# Mutating a nanobody against a GIY-YIG nuclease family protein

The target was a GIY-YIG nuclease family protein from the Bacteroidota/Chlorobiota group.

Target sequence: MDVQYYTYILKSTKDGKYYYGHSKDLTKRLKEHNAGKVRSTKGRRPFVILYSETFTSKSEAYKREIYFKSIEGYNYLRENRII

Starting nanobody, numbered sequentially along the chain: DVQLVESGGGLVQAGGSLRLSCAASGFTVRKDFMYWGRQAPGKGREWVSGIVPDDDETYYADSVKGRFTISRDNAKNTLYLQMNNLKPEDTALYYCARLGTNRRSGLYWGQGTQVTVSS

Predicted starting complex, target first:
Amino acid sequence: MDVQYYTYILKSTKDGKYYYGHSKDLTKRLKEHNAGKVRSTKGRRPFVILYSETFTSKSEAYKREIYFKSIEGYNYLRENRII
Amino acid sequence: DVQLVESGGGLVQAGGSLRLSCAASGFTVRKDFMYWGRQAPGKGREWVSGIVPDDDETYYADSVKGRFTISRDNAKNTLYLQMNNLKPEDTALYYCARLGTNRRSGLYWGQGTQVTVSS
Repeated sequence: MDVQYYTYILKSTKDGKYYYGHSKDLTKRLKEHNAGKVRSTKGRRPFVILYSETFTSKSEAYKREIYFKSIEGYNYLRENRII
Repeated sequence: DVQLVESGGGLVQAGGSLRLSCAASGFTVRKDFMYWGRQAPGKGREWVSGIVPDDDETYYADSVKGRFTISRDNAKNTLYLQMNNLKPEDTALYYCARLGTNRRSGLYWGQGTQVTVSS
């Protein structure tokens, strides 16, 4: 009934750095990353989820992901002690 | 509506053990991502240990692996952190955190409980 999209932040337990993405299913996506099914993160496993925001639109979740990757987004995340 | 209340902190000698509790209300601990963080004086927040919804898969920071165990009691709606072989560098304010994805979505954390490990 409710279709939800998530913008999420993962932290690599191996290198301490972050990964930003969006998904319809946070638990499934986290498991895909940790199972080595995502080429860009395979070498940085395992990951933990630190944060997410929920949207009813894929477009808005994507825009938020892009924002988190920007200088302004980094400042927002630091000021709110998310990272 | 969402509340997280940590307890179980205190003063303990190096090598000792403590068990922290996080009593939750306004949501179901089984259904959300839950984790423990800590903050030592003059340092940023450090992620310590987490547990995923439903399937009890757990994760640990390298600094605590083998010494700390996260768990939850779904009947009591409570998250735990068993801390063994404590070291002075474990001294920090420990807080539990909940990341909601449905009702009352977003990141919530409690006020924390102080753990002080003397050498």

All structures here were predicted, and all changes in binding were computed from them rather than measured.

## Step 1: F33W+L99I+T101Y

The binder's F33, in CDR1, lay against target L26, T27 and I49. In CDR3, L99 touched target I49, Y51 and S52, and T101 touched target Y6. With all three mutated, predicted binding was much weaker, and the variant could not be placed reliably. The larger aromatics may have crowded the interface, though no single mutation could be blamed.

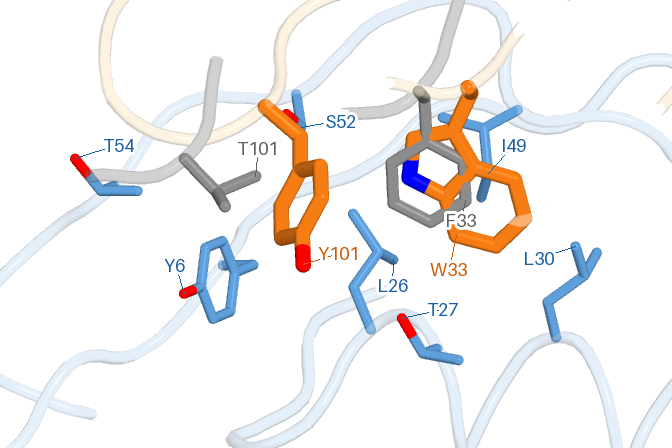
F33W and T101Y near target Y6, L26, T27 and I49, with old side chains in gray, new ones in orange and target residues in blue. Here and below, any dashes link polar atoms that lie close in one sampled model; the text follows the consensus of the predictions, so the two can differ.

## Step 2: L99H

Histidine replaced the CDR3 leucine resting on target strand residues I49, Y51 and S52. Predicted binding was essentially unchanged, so the starting design remained the running best. H99 still touched I49 and hydrogen-bonded to S52. The pose shifted, giving binder Y35 a hydrogen bond to the I49 backbone while binder Y59 lost its bond to target N34. Gains and losses probably cancelled.

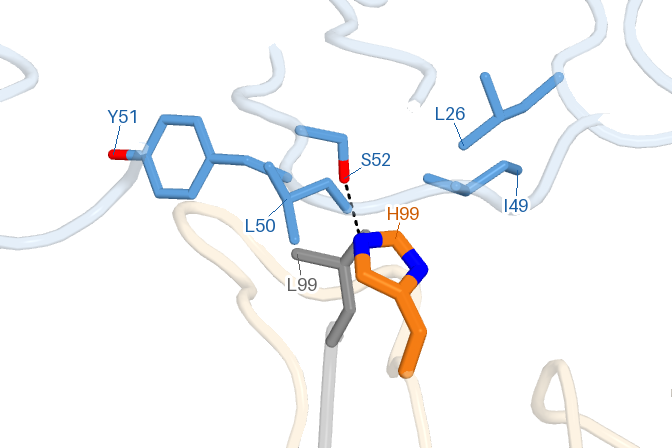
L99H beside target I49, Y51 and S52.

## Step 3: N102D

N102, in CDR3, only grazed target Q4 and Y6. Making it aspartate gave weaker predicted binding. D102 had no lasting contact, and the binder's framework W47 came away from target L50. Since the two side chains are nearly the same shape, the new charge may have altered how the loop sat, but the contacts offered little explanation.

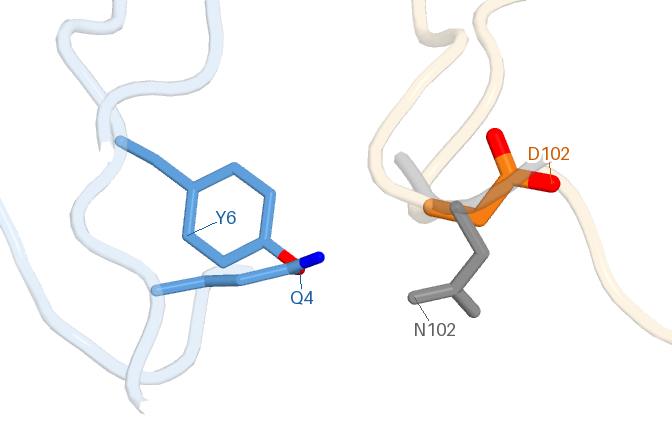
N102D with target Q4 and Y6.

## Step 4: F33L

The binder's F33 spanned target L26 and T27, on a helix, and I49, on a strand. Leucine here made predicted binding much weaker and left no dependable pose. Greasiness alone was apparently insufficient, and the site probably needed the reach and flat face of the ring.

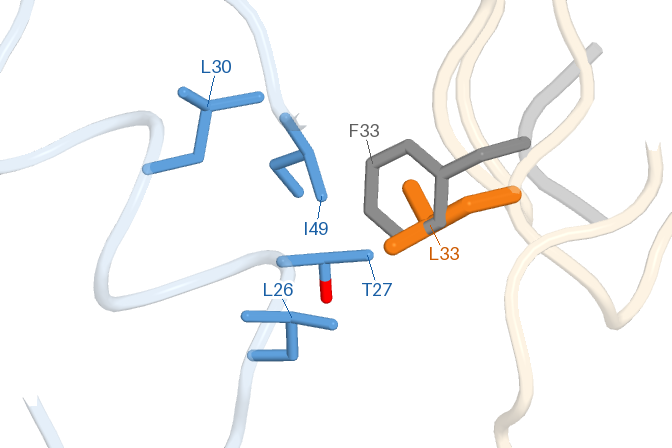
F33L among target L26, T27, L30 and I49.

## Step 5: F33N+L99N+G106H

Asparagines replaced binder F33 and L99, which both leaned on target I49, and histidine replaced CDR3's G106, which brushed target S52. The result was far weaker predicted binding, with no trustworthy placement. Polar amides are generally poor partners for a hydrophobic patch, although the bulk added at position 106 could also have contributed.

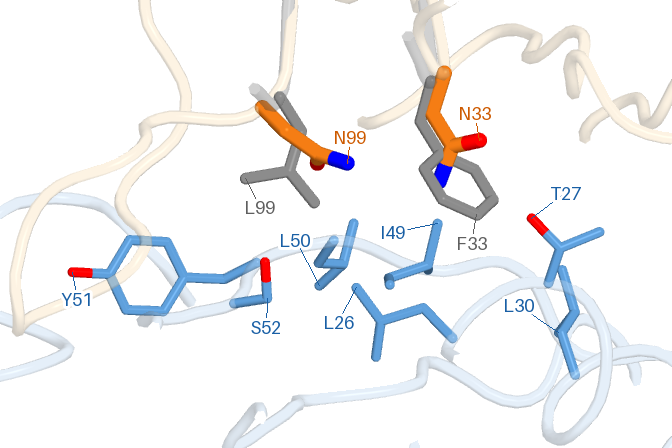
F33N and L99N near target L26, I49 and S52, with the variant superposed on the earlier pose.

## Step 6: E57T+Y59F

In CDR2, E57 just reached target K31, while Y59 hydrogen-bonded to target N34 and rested on P46 and V48. Predicted binding was stronger for this pair, which became the running best.

In a shifted pose, T57 pressed against K31, and F59, lacking the hydroxyl, sat on target L30 and P46. Binder Y35 gained target V48 and a hydrogen bond to the I49 backbone, and binder V52 met target T27, while binder L99 left target Y51 and S52. Releasing the N34 bond may have let the nanobody settle differently, but this step did not separate the two mutations.

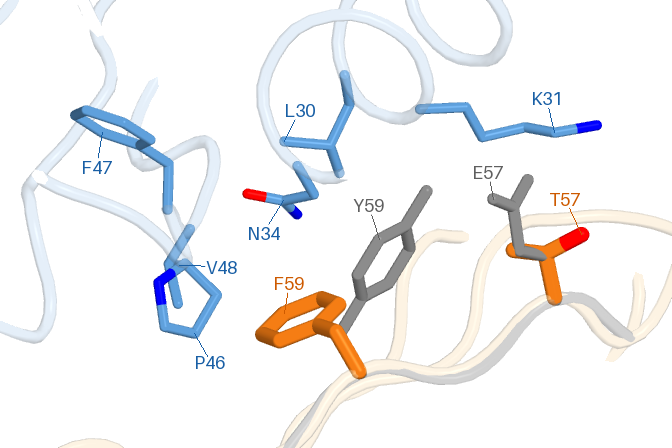
E57T and Y59F near target L30, K31, N34 and P46, with the old binder superposed on the new pose.

## Step 7: S105I

S105, in CDR3, was joined to target S52 by a hydrogen bond between their backbones. With isoleucine there, predicted binding was weaker. I105 only skimmed target L50, Y51 and S52, and the bond was gone. A bulky, beta-branched side chain may have made it harder for the loop to lie along the target strand.

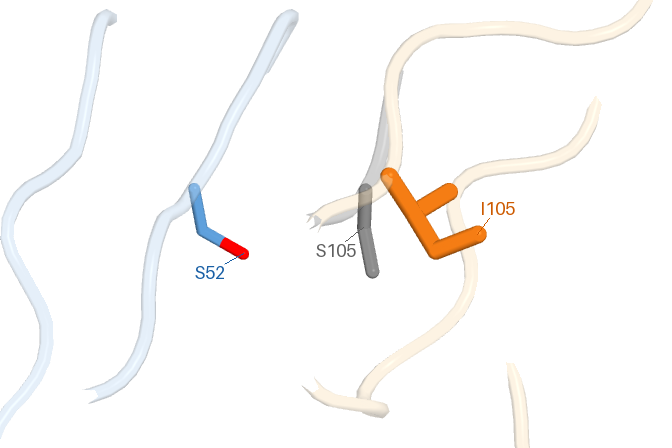
S105I next to target S52.

## Step 8: Y35L+F59S+L99Y

CDR1's Y35 touched target V48 and bonded to the I49 backbone, CDR2's F59 covered target L30 and P46, and CDR3's L99 touched target I49. Mutating them together left predicted binding much weaker and the pose uncertain. Removing two interface rings while adding one elsewhere plausibly spoiled the fit, though the individual costs were unresolved.

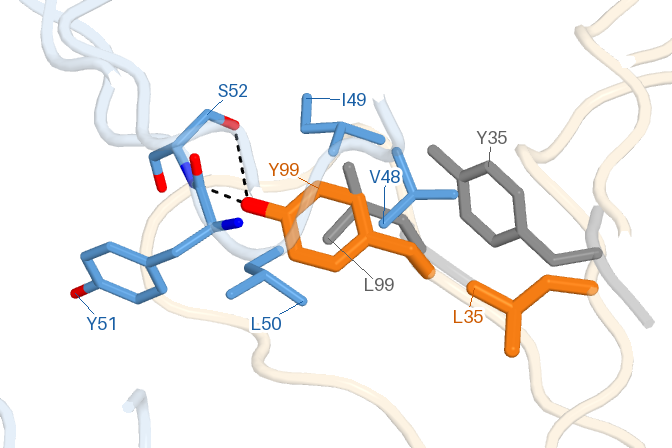
Y35L and L99Y along target V48 to S52.

## Step 9: T57E+S105I

Binder T57, lying against target K31, went back to glutamate, and S105, backbone-bonded to target S52, again became isoleucine. Predicted binding came out much weaker. Both positions kept those contacts, but binder R104 lost its packing and salt bridge with target E53.

Because the S52 bond survived this time, isoleucine's likelier fault was a general disturbance of CDR3. The loss exceeded that from S105I alone, suggesting that threonine suited position 57 better than glutamate, despite the nearby lysine.

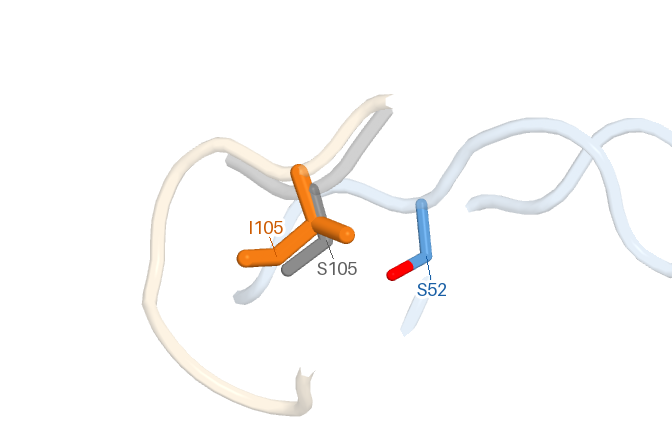
S105I, from the double mutant, with target S52.

## Step 10: S105A

The same CDR3 serine, paired through its backbone with target S52, was trimmed to alanine. This made predicted binding stronger, and the mutation joined the running best. The backbone bond remained, and no change in contacts explained the gain. Together with the isoleucine results, it suggested that the position favored a small side chain and had no need of a hydroxyl.

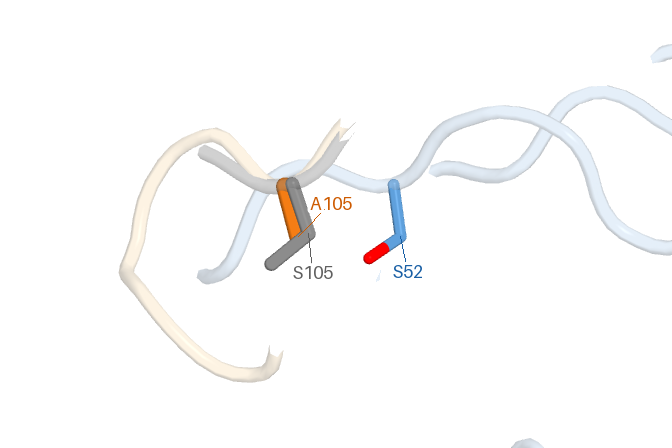
S105A beside target S52.

## Step 11: D56G

D56, in CDR2, had no consistent contact with the target. Glycine gave stronger predicted binding and was carried forward. G56 made no steady contact either, so any explanation was indirect. Glycine allows backbone angles that other residues resist, and it may have eased the loop between binder D55 and T57, both partners of target K31.

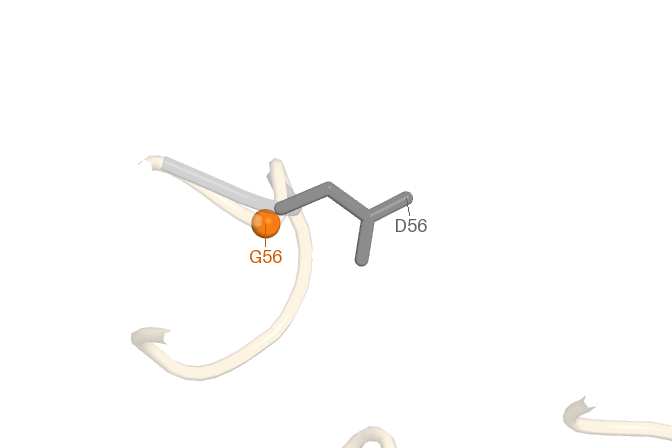
D56G, with no target residue close enough to draw.

## Step 12: N102G

In the running best, CDR3's N102 lightly touched target T54. Removing its side chain made predicted binding much weaker. G102 held no stable contact, binder R103 lost its backbone bond to T54, and R104 lost its packing against target Y51 and E53, although binder T101 reached target L26. In this background, the added freedom seemed to let CDR3 slip from the strand.

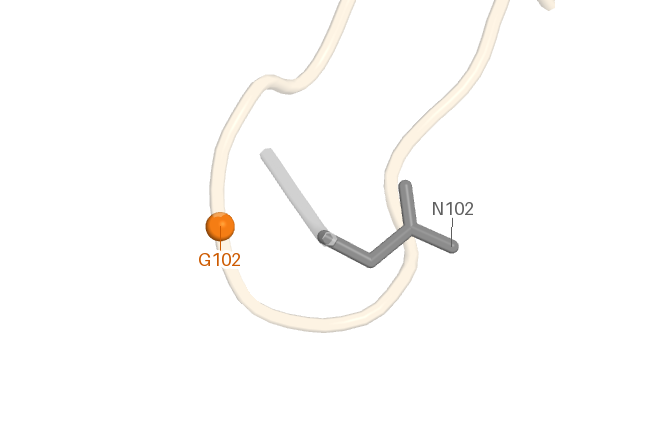
N102G, with no target residue within drawing range.

## Step 13: Y35W+R103Q+A105H

All three binder residues hydrogen-bonded to the target's backbone: Y35 to I49, R103 to T54 and A105 to S52. Predicted binding was far weaker after the mutations. The pose moved and those bonds disappeared, leaving W35 on target L50, H105 on T54 and Q103 without a steady partner. Binder V52 and T57 also left the target helix. The larger side chains at 35 and 105 may have forced the move, but none of the mutations was tested alone.

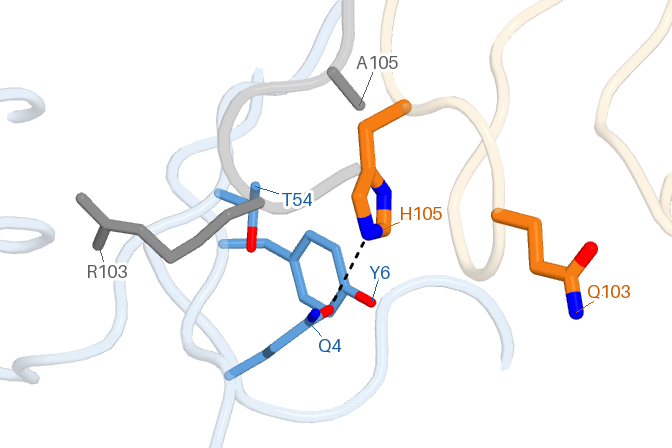
R103Q and A105H near target Q4, Y6 and T54, with the old binder overlaid on the new pose.

## Step 14: F59Y

Binder F59, by now lying across target P46, F47 and V48, regained its original hydroxyl. That one group produced much weaker predicted binding. Y59 bonded to target N34 again and the pose shifted, costing binder Y35 its hold on target V48 and I49, and binder V52 its contact with target K31.

This supported a role for Y59F in step 6. A hydrogen bond can look attractive locally yet apparently steer the whole binder into a poorer position.

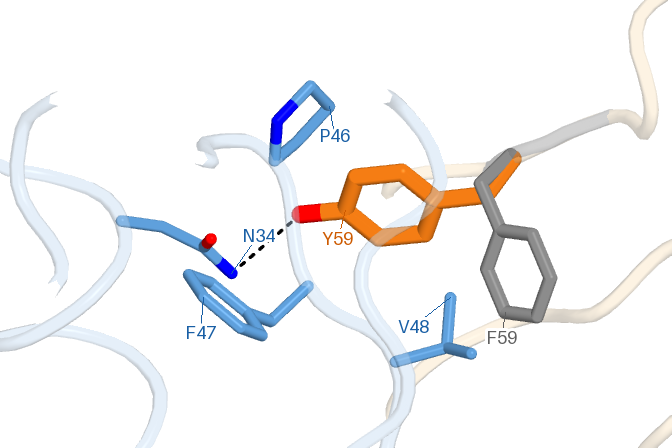
F59Y with target N34, P46, F47 and V48, the old binder overlaid on the new pose.

## Step 15: R30S+D32S+N102G

Serines replaced CDR1's R30 and D32, neither in steady contact with the target, and glycine replaced CDR3's N102, which grazed target T54. Predicted binding was stronger, making this the running best. The serines gained no steady contact, but G102 hydrogen-bonded to T54 through its backbone.

N102G alone had been very costly on the same parent, so one or both serines changed the result. Perhaps removing charged CDR1 side chains altered how CDR3 settled, although the contacts did not show how.

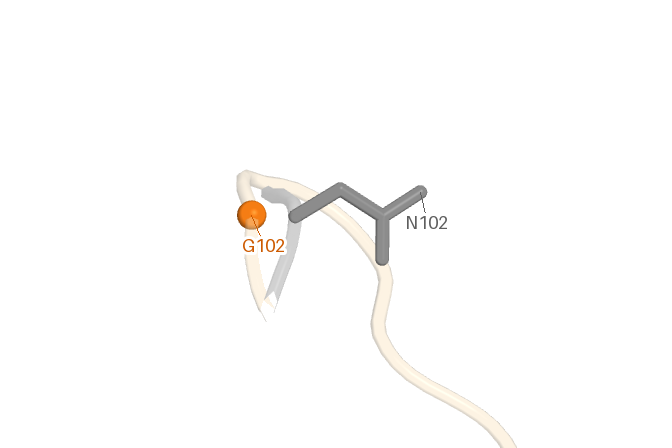
N102G, from the triple mutant, with no target residue near enough to show.

## Step 16: F59V

Valine replaced the CDR2 ring covering target P46, F47 and V48. Predicted binding became weaker, and phenylalanine stayed. V59 touched target N34 and P46 but not F47 or V48. Binder W47 lost target L50, while binder L99 picked up L50 and Y51. Valine was probably too short to cover the same surface.

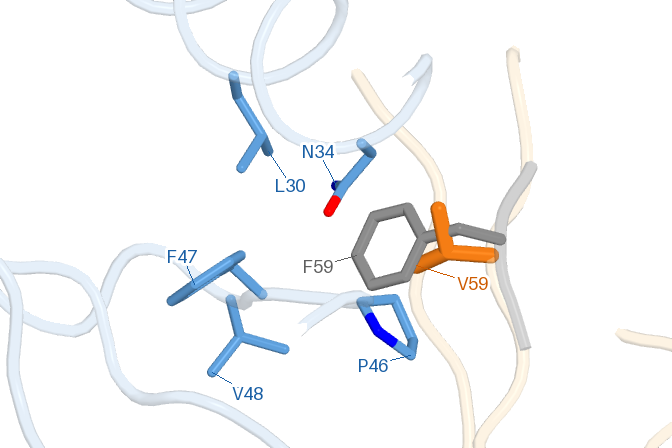
F59V among target N34, P46, F47 and V48.

## The final design

The best design came from step 15 and carried R30S+D32S+D56G+E57T+Y59F+N102G+S105A. Its predicted binding was much stronger than the starting nanobody's, and its interface was modelled with confidence.

Final sequence: DVQLVESGGGLVQAGGSLRLSCAASGFTVSKSFMYWGRQAPGKGREWVSGIVPDDGTTFYADSVKGRFTISRDNAKNTLYLQMNNLKPEDTALYYCARLGTGRRAGLYWGQGTQVTVSS

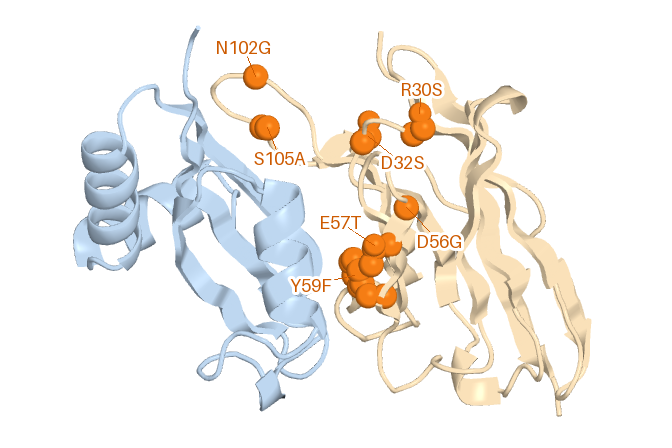
The final complex, with the target in pale blue, the binder in pale orange and side chains that differ from the start as orange spheres.

## What this target wanted from a binder

The predictions favored an aromatic core over the target's L26 to L30 helical face and its P46 to L50 stretch. Binder position 33 preferred phenylalanine to leucine, and position 59 preferred it to both tyrosine and valine. Binder Y35 added packing and a bond to the target's I49 backbone, while W47, L99 and L107 supplied further hydrophobic contact. Histidine was tolerated at 99.

On the helix, binder V52 and T57 lay against target K31, and D55 formed a salt bridge with it, with glycine favored at 56. Along the strand, CDR3 used its backbone, at G102 and R103 for target T54 and at a small A105 for target S52. Binder R104 paired with target E53 and hydrogen-bonded to Y76.

The predictions argued against shrinking the core rings, adding a hydroxyl at 59, or placing bulk at 105 or aspartate at 102. Glycine at 102 was favored only alongside the CDR1 serines, so those mutations are best kept together.